# Substitutions in an antibody against Proline rich 5

The target is Proline rich 5 from Tetrapoda, possibly a single domain of it.

Target sequence: RQLLKTELGSFFTEYLQNQLLTKGMVILRDKIRFYEGQKLLDSLAETWDFFFSDVLPTLQAIFYPVQGKEPSVRQLALLHFRNTITLSVKLEDALARAHARVPPAIVQMLLVLQ

Starting antibody Fv, with heavy (HC) and light (LC) chains each numbered sequentially: VH: QVQLQESGPGLVKPSETLSLTCTVSGFSVRRSPWHWVRQAPGKGLEWLGVINLLGKATYNTPFTSRLTISVDTSKNQFSLKLSSVTAADTAVYYCARLTYDDSSHWGQGTLVTVSS VL: EIVLTQSPDFQSVTPKEKVTITCRASQSVGDDLHWYQQKPDQSPKLLIKHASTLESGIPSRFSGSGSGTDFTLTINSLEAEDAATYYCQQGYDSTVTFGQGTKLEIK

Computed backbone of the complex, before any changes:
């Protein structure tokens, strides 16, 4: 039990985090991956709001006992969102439209993901 | 509540560069695309270009070689530079926020005269 | 490039009459077509957005219709203050285009 808390528990926790995040992000991506233009901006904004307001706090609550470990569950989740969702959609094309209406959630997402 | 104000010289000599700045109040310049439009005396509206929140500009085709639009987020401003001007560039220059489903916002306009 | 052609270029009208201005796009712009009013020495003022949606604060005598390539601005009972130049505008693609304008005068 002592060893499980230090080495084996940390390994198991990382495995669960990666499996949960990989499958979760693919599910979210697949809902919006074929959208373009304003529809993409609106749908990505809704997806980001759900992720940032509901999913991320829930993950941080579930994996709270692994604080101090790098990367944190917050950092890992943000990285998965960026790499699986934000970078996989035609975001630059949607933003290039002359009349693009940029939802506040998209601006927040870009600031958080840098 | 969003307000736009053009500023810059009202007189520019031929072959020189026309330079204008739009100061944005009540809204962050980082959160919207921003447009420049001009109107020669007695003529219609002519769109010059837009800069998006990522800093990428798109220009009206006749101006692609002479026009630069840029943004200064620290001053909450965006700018226009039009090089190699002639008398044909004499116009009222407007800065504007144009979006698909929001209200439009325009500056008051500034007359720039190109003359020796 | 999407070209917008307005008709007529100029119209002199009697107060209280109905005025119709058309805008034709060289290719479809969906409903991304907007109407502006401009009075001398003033900035353009948005009247109609998305082909048919009246902007807040604009009198109900103004209306818009159409989609795709053919659009209409209607003033049902012209007032003296409606003397102005009217422009249609599209932003369907990465560029913006204005129509050439329609000047409305009161007889």
């Amino acid at each position: 039990r002592q060893l499980l808390k230090t080495e084996l528990g940390s390994f198991f926790t990382e495995y669960l985090q990666n499996q949960l995040l990989t499958k979760g992000m693919v599910i979210l991506r697949d809902k919006i991956r074929f959208y373009e233009g304003q529809k993409l901006l609106d749908s990505l904004a809704e997806t980001w709001d759900f992720f940032f307001s509901d999913v991320l706090p829930t993950l941080q609550a579930i994996f709270y006992p692994v604080q101090g470990k790098e990367p944190s569950v917050r950092q890992l989740a943000l990285l998965h969102f960026r790499n699986t969702i934000t970078l996989s959609v035609k975001l630059e094309d949607a933003l290039a439209r002359a009349h693009a209406r940029v939802p506040p959630a998209i601006v927040q997402m870009l600031l958080v993901l840098q | 509540q969003v307000q736009l104000q053009e500023s810059g010289p009202g007189l520019v000599k031929p072959s020189e560069t026309l330079s204008l700045t739009c100061t944005v109040s009540g809204f962050s310049v980082r959160r919207s695309p921003w447009h420049w439009v001009r109107q020669a005396p007695g003529k219609g509206l002519e769109w010059l270009g837009v800069i998006n929140l990522l800093g990428k500009a798109t220009y009206n085709t006749p101006f692609t070689s002479r026009l630069t639009i840029s943004v200064d987020t620290s001053k909450n401003q965006f700018s226009l530079k039009l090089s190699s001007v002639t008398a044909a560039d004499t116009a009222v220059y407007y800065c504007a926020r144009l979006t698909y489903d929001d209200s439009s916002h325009w500056g008051q306009g500034t007359l720039v005269t190109v003359s020796s | 490039e999407i070209v917008l052609t307005q008709s007529p270029d100029f119209q002199s009208v009697t107060p209280k009459e109905k005025v119709t201005i058309t805008c034709r796009a060289s290719q479809s712009v969906g409903d991304d077509l907007h109407w502006y009013q401009q009075k001398p020495d003033q900035s353009p003022k948005l009247l109609i957005k998305h082909a048919s949606t009246l902007e807040s604060g604009i009198p109900s005598r103004f209306s818009g219709s159409g989609s795709g390539t053919d659009f209409t601005l209607t003033i049902n009972s012209l007032e003296a203050e409606d003397a102005a130049t009217y422009y249609c505008q599209q932003g369907y693609d990465s560029t913006v285009t204005f129509g050439q304008g329609t000047k409305l005068e009161i007889k």

All structures and binding effects here are computed, not measured.

## LC CDR3 and HC CDR1

Trial 1. What do LC G91A and LC D93G do to the starting design?

Prediction: The modelled interface improves greatly, and this variant becomes the reference, the best design so far, on which trials build. The start has no reliable pose, but now LC Ala91 rests against target His99 and LC Gly93 forms a backbone-to-backbone hydrogen bond with target Ala98. Either substitution could be responsible.

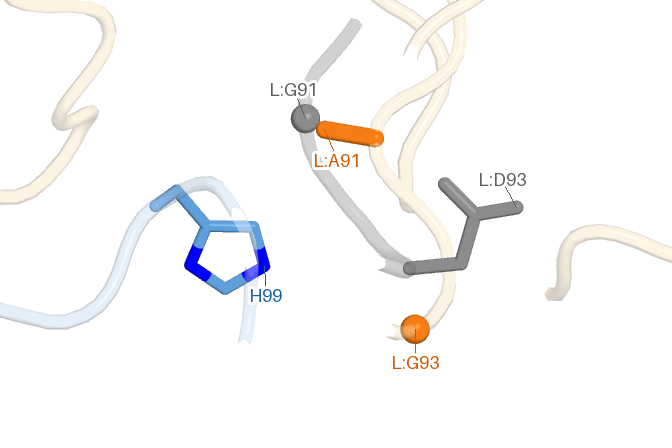
LC G91A and LC D93G near target His99, with old side chains gray, new ones orange and target residues blue. Here and below, any dashes link polar atoms that lie close in one sampled model; a bond that most other predictions lack is treated as absent in the text.

Trial 2. How do HC R31T and HC R97A fare?

Prediction: Computed binding goes down sharply. In the reference, HC Arg31 hydrogen-bonds to the backbone of target Val102 and lies against Pro104, while HC Arg97 has no steady target contact. The variant cannot be placed reliably, perhaps because the first arginine's contacts matter, or because the second supports the antibody's own loop.

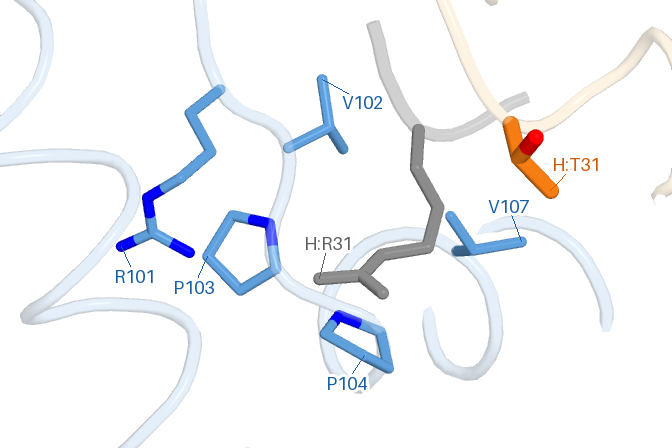
HC R31T with target Arg101 through Pro104 and Val107.

Trial 3. What follows from LC A91H and LC S94A?

Prediction: The pair is predicted to impair binding severely, leaving no dependable pose. A histidine ring may be too bulky where LC Ala91 meets target His99. LC Ser94 only grazes target Ala96 through Ala98, but its replacement may contribute too.

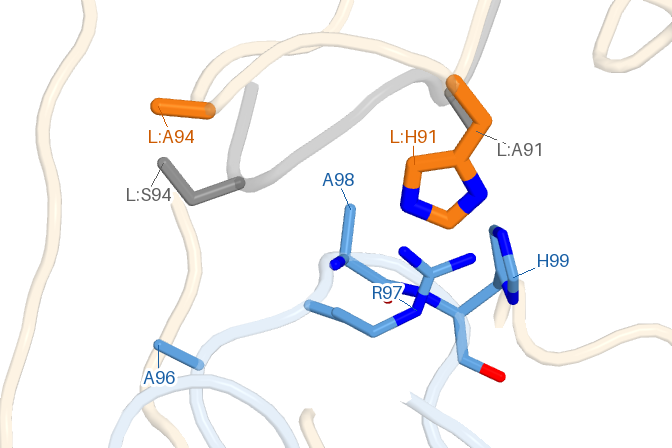
LC A91H and LC S94A laid onto the reference pose, beside target Ala96 through His99.

Trial 4. What happens with HC R31I and LC G93E?

Prediction: The modelled interface deteriorates markedly. HC Ile31 touches target Val107 but lacks the arginine's hydrogen bonds to Val102. LC Glu93 keeps the backbone bond to target Ala98, so any cost there may come from its added size or charge.

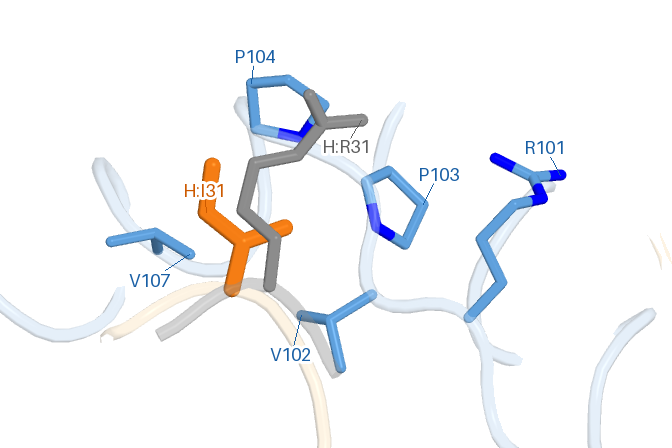
HC R31I beside target Arg101 through Pro104 and Val107.

Trial 5. How does the reference respond to HC R31G and HC P33R?

Prediction: Computed binding goes down steeply, and no reliable pose remains. HC Arg31 loses its side chain, and HC Pro33, which nestles against target His99 and Ala100, gives way to a long, charged residue that may not fit.

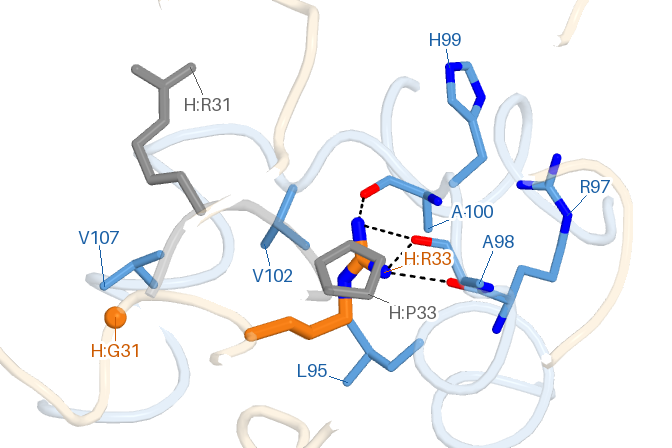
HC R31G and HC P33R with target residues including His99, Ala100 and Val102.

Trial 6. What about HC P33Y with LC G93K?

Prediction: These substitutions are predicted to impair binding strongly. HC Tyr33 hydrogen-bonds to the backbone of target Leu95 and touches Leu95, Ala98 and Val102, while LC Lys93 keeps its backbone bond. Other gains include a salt bridge from LC Asp32 to target Arg97. However, the proline's packing and the bonds from HC Arg31 to target Val102 disappear, so new contacts need not mean a better fit.

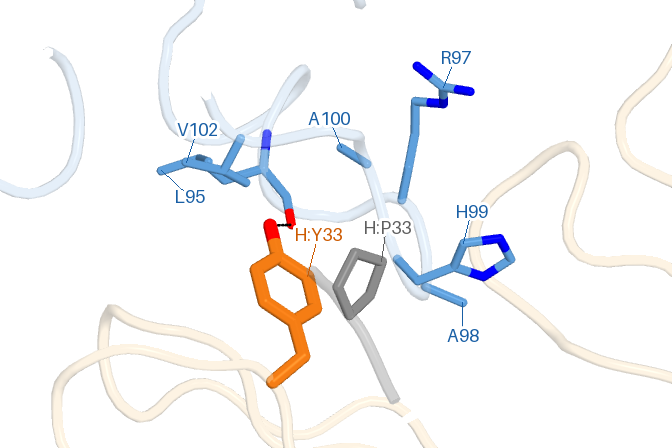
HC P33Y among target Leu95, Arg97 through Ala100, and Val102.

## HC CDR3 and the surrounding loops

Trial 7. What is the effect of HC D101N and LC S94G?

Prediction: Computed binding goes down. HC Asp101 sits against target Arg101, which the neutral asparagine only brushes, plausibly because the charge attraction is gone. LC Gly94 stays as peripheral as the serine, and HC Arg31 loses a hydrogen bond to target Val102.

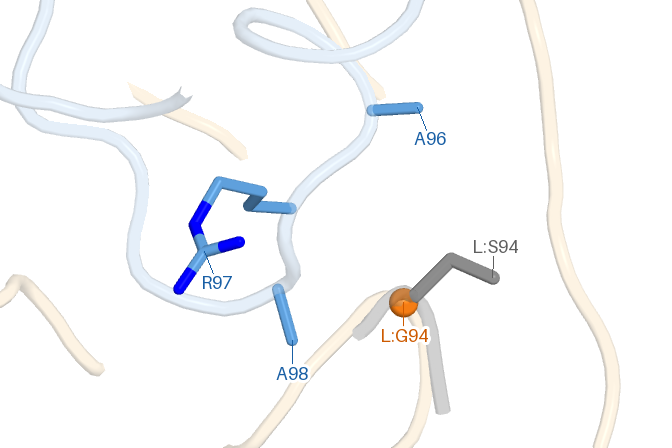
LC S94G next to target Ala96, Arg97 and Ala98.

Trial 8. How does HC P33R behave alongside LC S94K?

Prediction: The modelled interface deteriorates greatly, with no trustworthy pose. Long, positive side chains replace the snug HC Pro33 and the lightly touching LC Ser94. Crowding or repulsion is plausible, since this target loop carries Arg97 and Arg101.

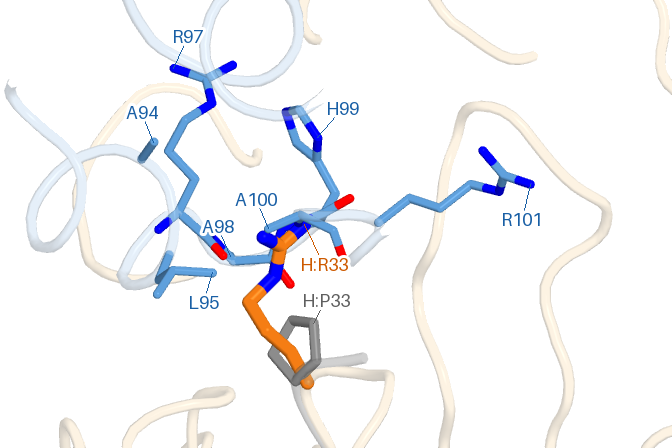
HC P33R laid onto the reference pose, with target Ala94, Leu95 and Arg97 through Arg101.

Trial 9. What comes of HC L53V and HC Y100S?

Prediction: The pair is predicted to impair binding. HC Leu53 spans the hydrophobic target residues Leu95, Val102 and Leu110, whereas the shorter valine reaches only Val102. HC Ser100 and LC Gln89 gain hydrogen bonds to target His99, but HC Arg31 and HC Asn52 lose theirs to the target backbone. The losses apparently weigh more.

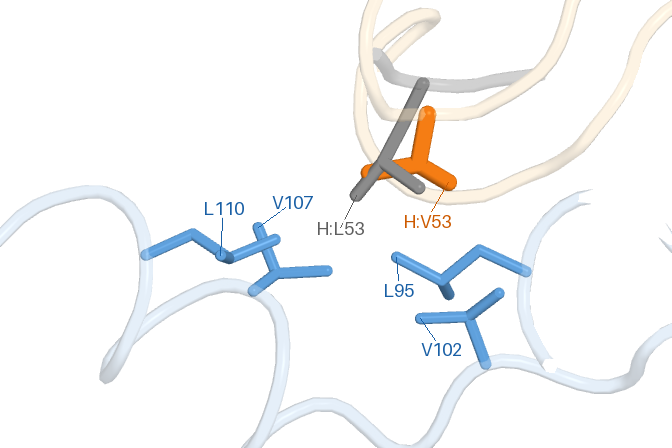
HC L53V facing target Leu95, Val102, Val107 and Leu110.

Trial 10. What do LC S94I and LC V96Q change?

Prediction: Computed binding goes down a long way, and the pose becomes uncertain. Both original residues merely skim the target around Ala98, so direct contacts do not explain the result.

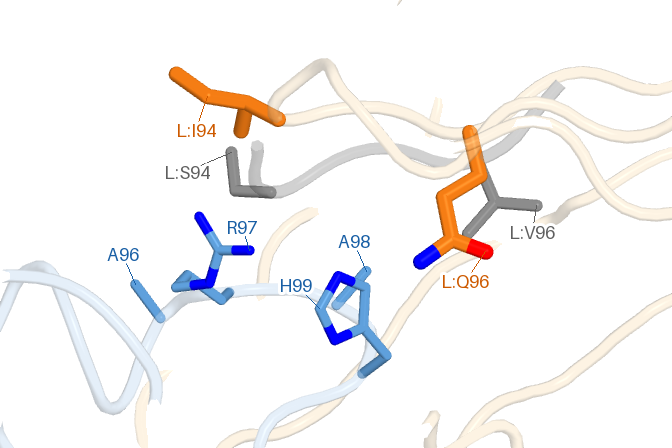
LC S94I and LC V96Q laid onto the reference pose, near target Ala96 through His99.

Trial 11. How do HC R31G and HC Y100I act together?

Prediction: Computed binding goes up, and both substitutions enter the reference. HC Gly31 only grazes target Val102 and Val107, giving up the arginine's hydrogen bonds but also removing a positive charge close to target Arg101. HC Ile100 still lies against target His99. HC Asp102 now meets target Arg101, while HC Arg30 leaves target Val107. Relief of repulsion may help, although threonine and isoleucine also remove that charge in pairs that fare poorly.

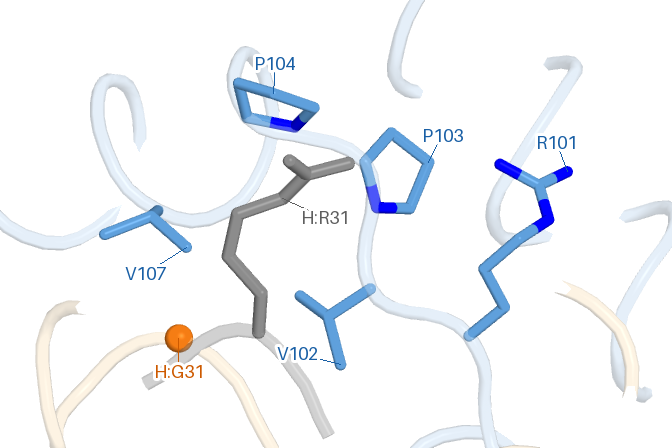
HC R31G alongside target Arg101 through Pro104 and Val107.

## HC CDR2 and the other loops around target Leu95 to Val102

Trial 12. What results from HC K56T and LC G93V?

Prediction: The modelled interface deteriorates sharply. HC Thr56 loses the lysine's faint contact with target Ala96, and LC Val93 lacks the glycine's backbone bond to target Ala98. Glutamate and lysine keep that bond, so valine's branching close to the backbone may disfavor the required shape.

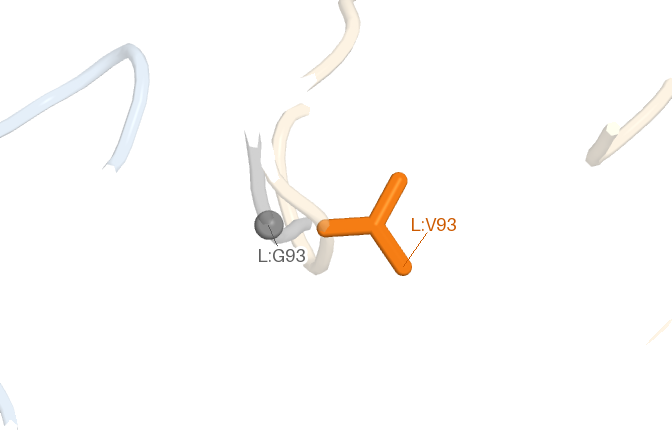
A close view of LC G93V.

Trial 13. Where do HC G31K and HC N52L lead?

Prediction: Together they are predicted to impair binding greatly, and no reliable pose emerges. Lysine may restore repulsion near target Arg101, while leucine's side chain cannot replace the hydrogen bond from HC Asn52 to the backbone of target Leu95.

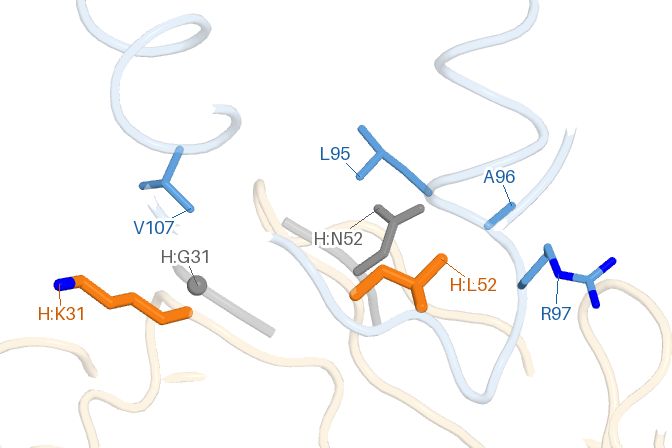
HC G31K and HC N52L with target Leu95, Ala96, Arg97 and Val107.

Trial 14. How about HC P33S and LC T95S?

Prediction: Computed binding goes down heavily, without a settled pose. HC Pro33 presses against target Ala100 in this reference, whereas LC Thr95 hardly reaches target Ala98. Serine is small, so lost proline rigidity or packing is a likelier cause than crowding, though the LC substitution may share the cost.

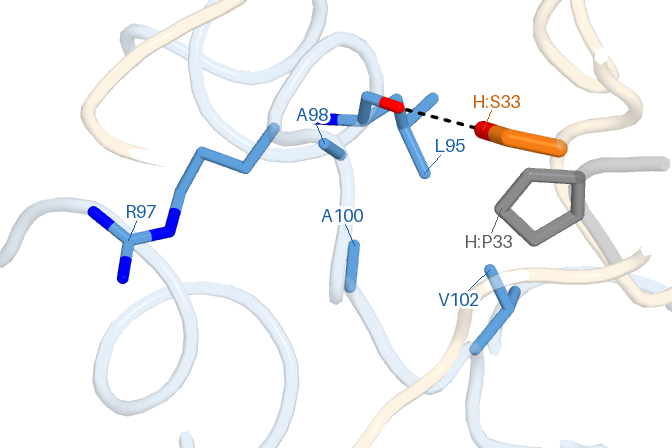
HC P33S near target Leu95, Arg97, Ala98, Ala100 and Val102.

Trial 15. What do two leucines, HC P33L and LC S94L, bring?

Prediction: The modelled interface deteriorates severely, and the antibody cannot be placed with confidence. Hydrophobicity alone may not replace the proline's fit against target Ala100, and LC Leu94 adds bulk where serine makes only glancing contact.

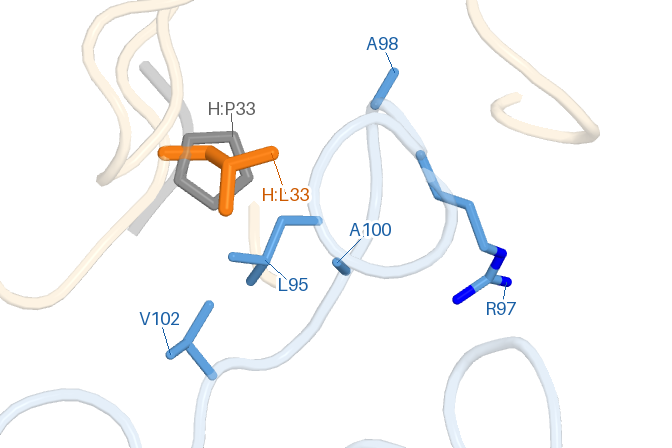
HC P33L beside target Leu95, Arg97, Ala98, Ala100 and Val102.

Trial 16. How do HC D102T and LC V96T compare with the reference?

Prediction: Computed binding goes down. HC Thr102 still contacts target Arg101 but lacks the aspartate's complementary charge, a plausible cost. The faint contact at LC position 96 shifts from target Ala98 to His99, against which HC Leu98 also gains packing.

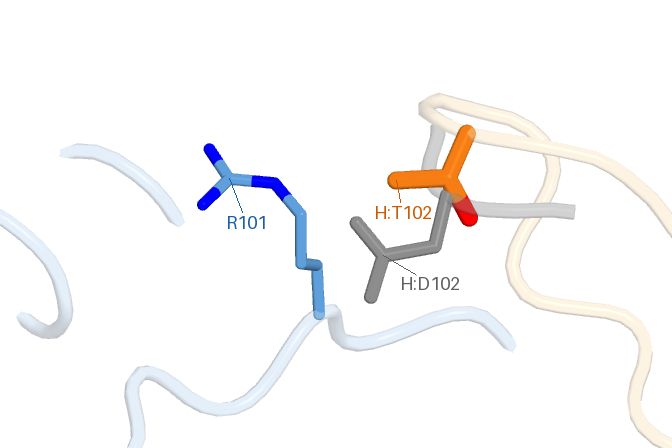
HC D102T next to target Arg101.

Trial 17. What happens with HC L53I and LC A91G?

Prediction: The pair is predicted to improve binding and is carried into the reference. HC Ile53 keeps contact with target Leu95 and Val102 but not Leu110. LC Gly91, the starting residue, only brushes target Ala98 and His99. LC Gln89 gains a hydrogen bond to target His99, perhaps using the freed space, while HC Asn52 loses its bond to target Leu95. These mixed changes do not reveal which substitution helps.

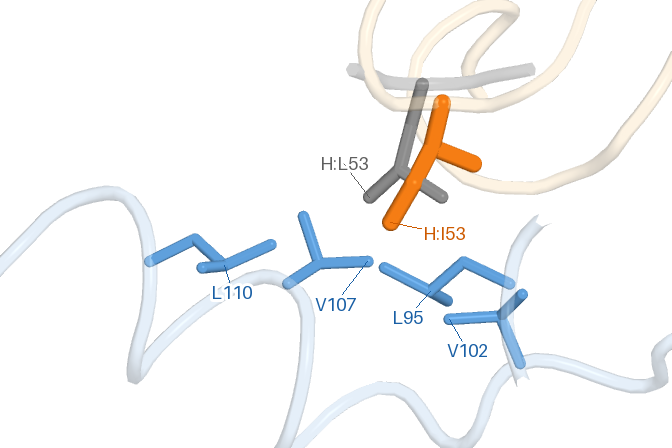
HC L53I facing target Leu95, Val102, Val107 and Leu110.

Trial 18. What is the effect of HC P33Q and HC L98D?

Prediction: The modelled interface deteriorates greatly. HC Gln33 still meets target Ala100 and adds hydrogen bonds to the backbone of Arg97 and Ala98. HC Asp98, however, loses the leucine's backbone hydrogen bond to target His99. A poorly accommodated charge or the loss of proline's rigidity could outweigh the gains.

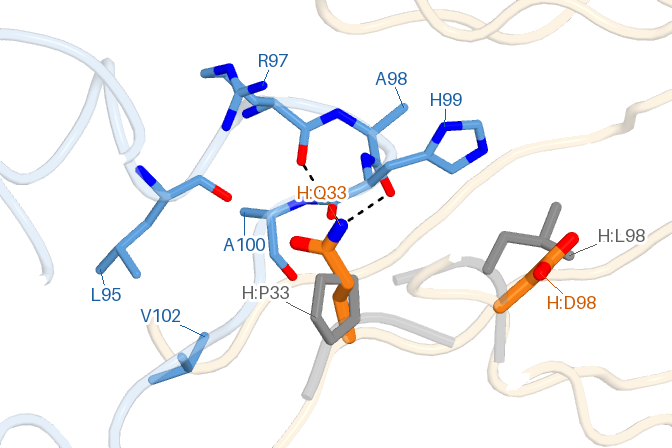
HC P33Q and HC L98D with target Leu95, Arg97 through Ala100, and Val102.

## The whole interface

The best design is that of trial 17, with a confident modelled interface and computed binding far above the start. It differs from the start by HC R31G, HC L53I, HC Y100I and LC D93G.

Final sequence: VH: QVQLQESGPGLVKPSETLSLTCTVSGFSVRGSPWHWVRQAPGKGLEWLGVINILGKATYNTPFTSRLTISVDTSKNQFSLKLSSVTAADTAVYYCARLTIDDSSHWGQGTLVTVSS VL: EIVLTQSPDFQSVTPKEKVTITCRASQSVGDDLHWYQQKPDQSPKLLIKHASTLESGIPSRFSGSGSGTDFTLTINSLEAEDAATYYCQQGYGSTVTFGQGTKLEIK

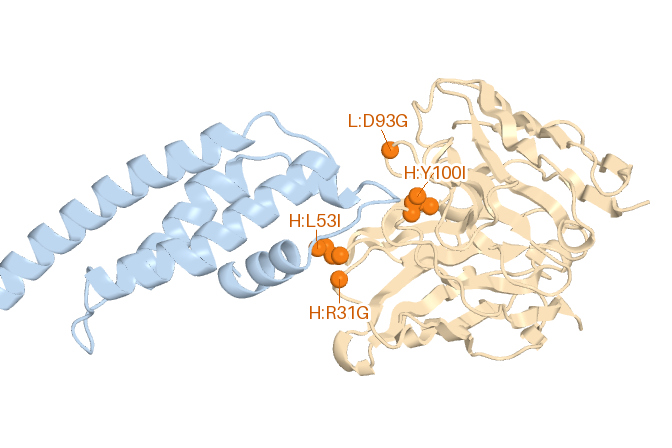
The final complex, with the target pale blue, the antibody pale orange and side chains that differ from the start as orange spheres.

The predictions favor a close fit around the target loop from Ala98 to Val102. Target Ala98 takes backbone hydrogen bonds from HC His35 and LC Gly93. Target His99 is held by polar LC Gln89, the backbone of HC Leu98 and hydrophobic HC Ile100. Compact, rigid HC Pro33 suits target Ala100, while HC Thr99 and acidic HC Asp102 meet target Arg101. Aliphatic side chains cover the adjoining patch, with HC Ile53 on target Leu95 and Val102, and HC Leu54 on target Glu92 and Leu95.

They also favor glycine at HC 31, LC 91 and LC 93 in this setting. They disfavor replacing HC Pro33, neutralizing HC Asp101 or HC Asp102, placing positive charge near target Arg101, and putting bulky side chains at LC 91, 93 or 94. Because every trial pairs two substitutions, each single-position preference remains an inference.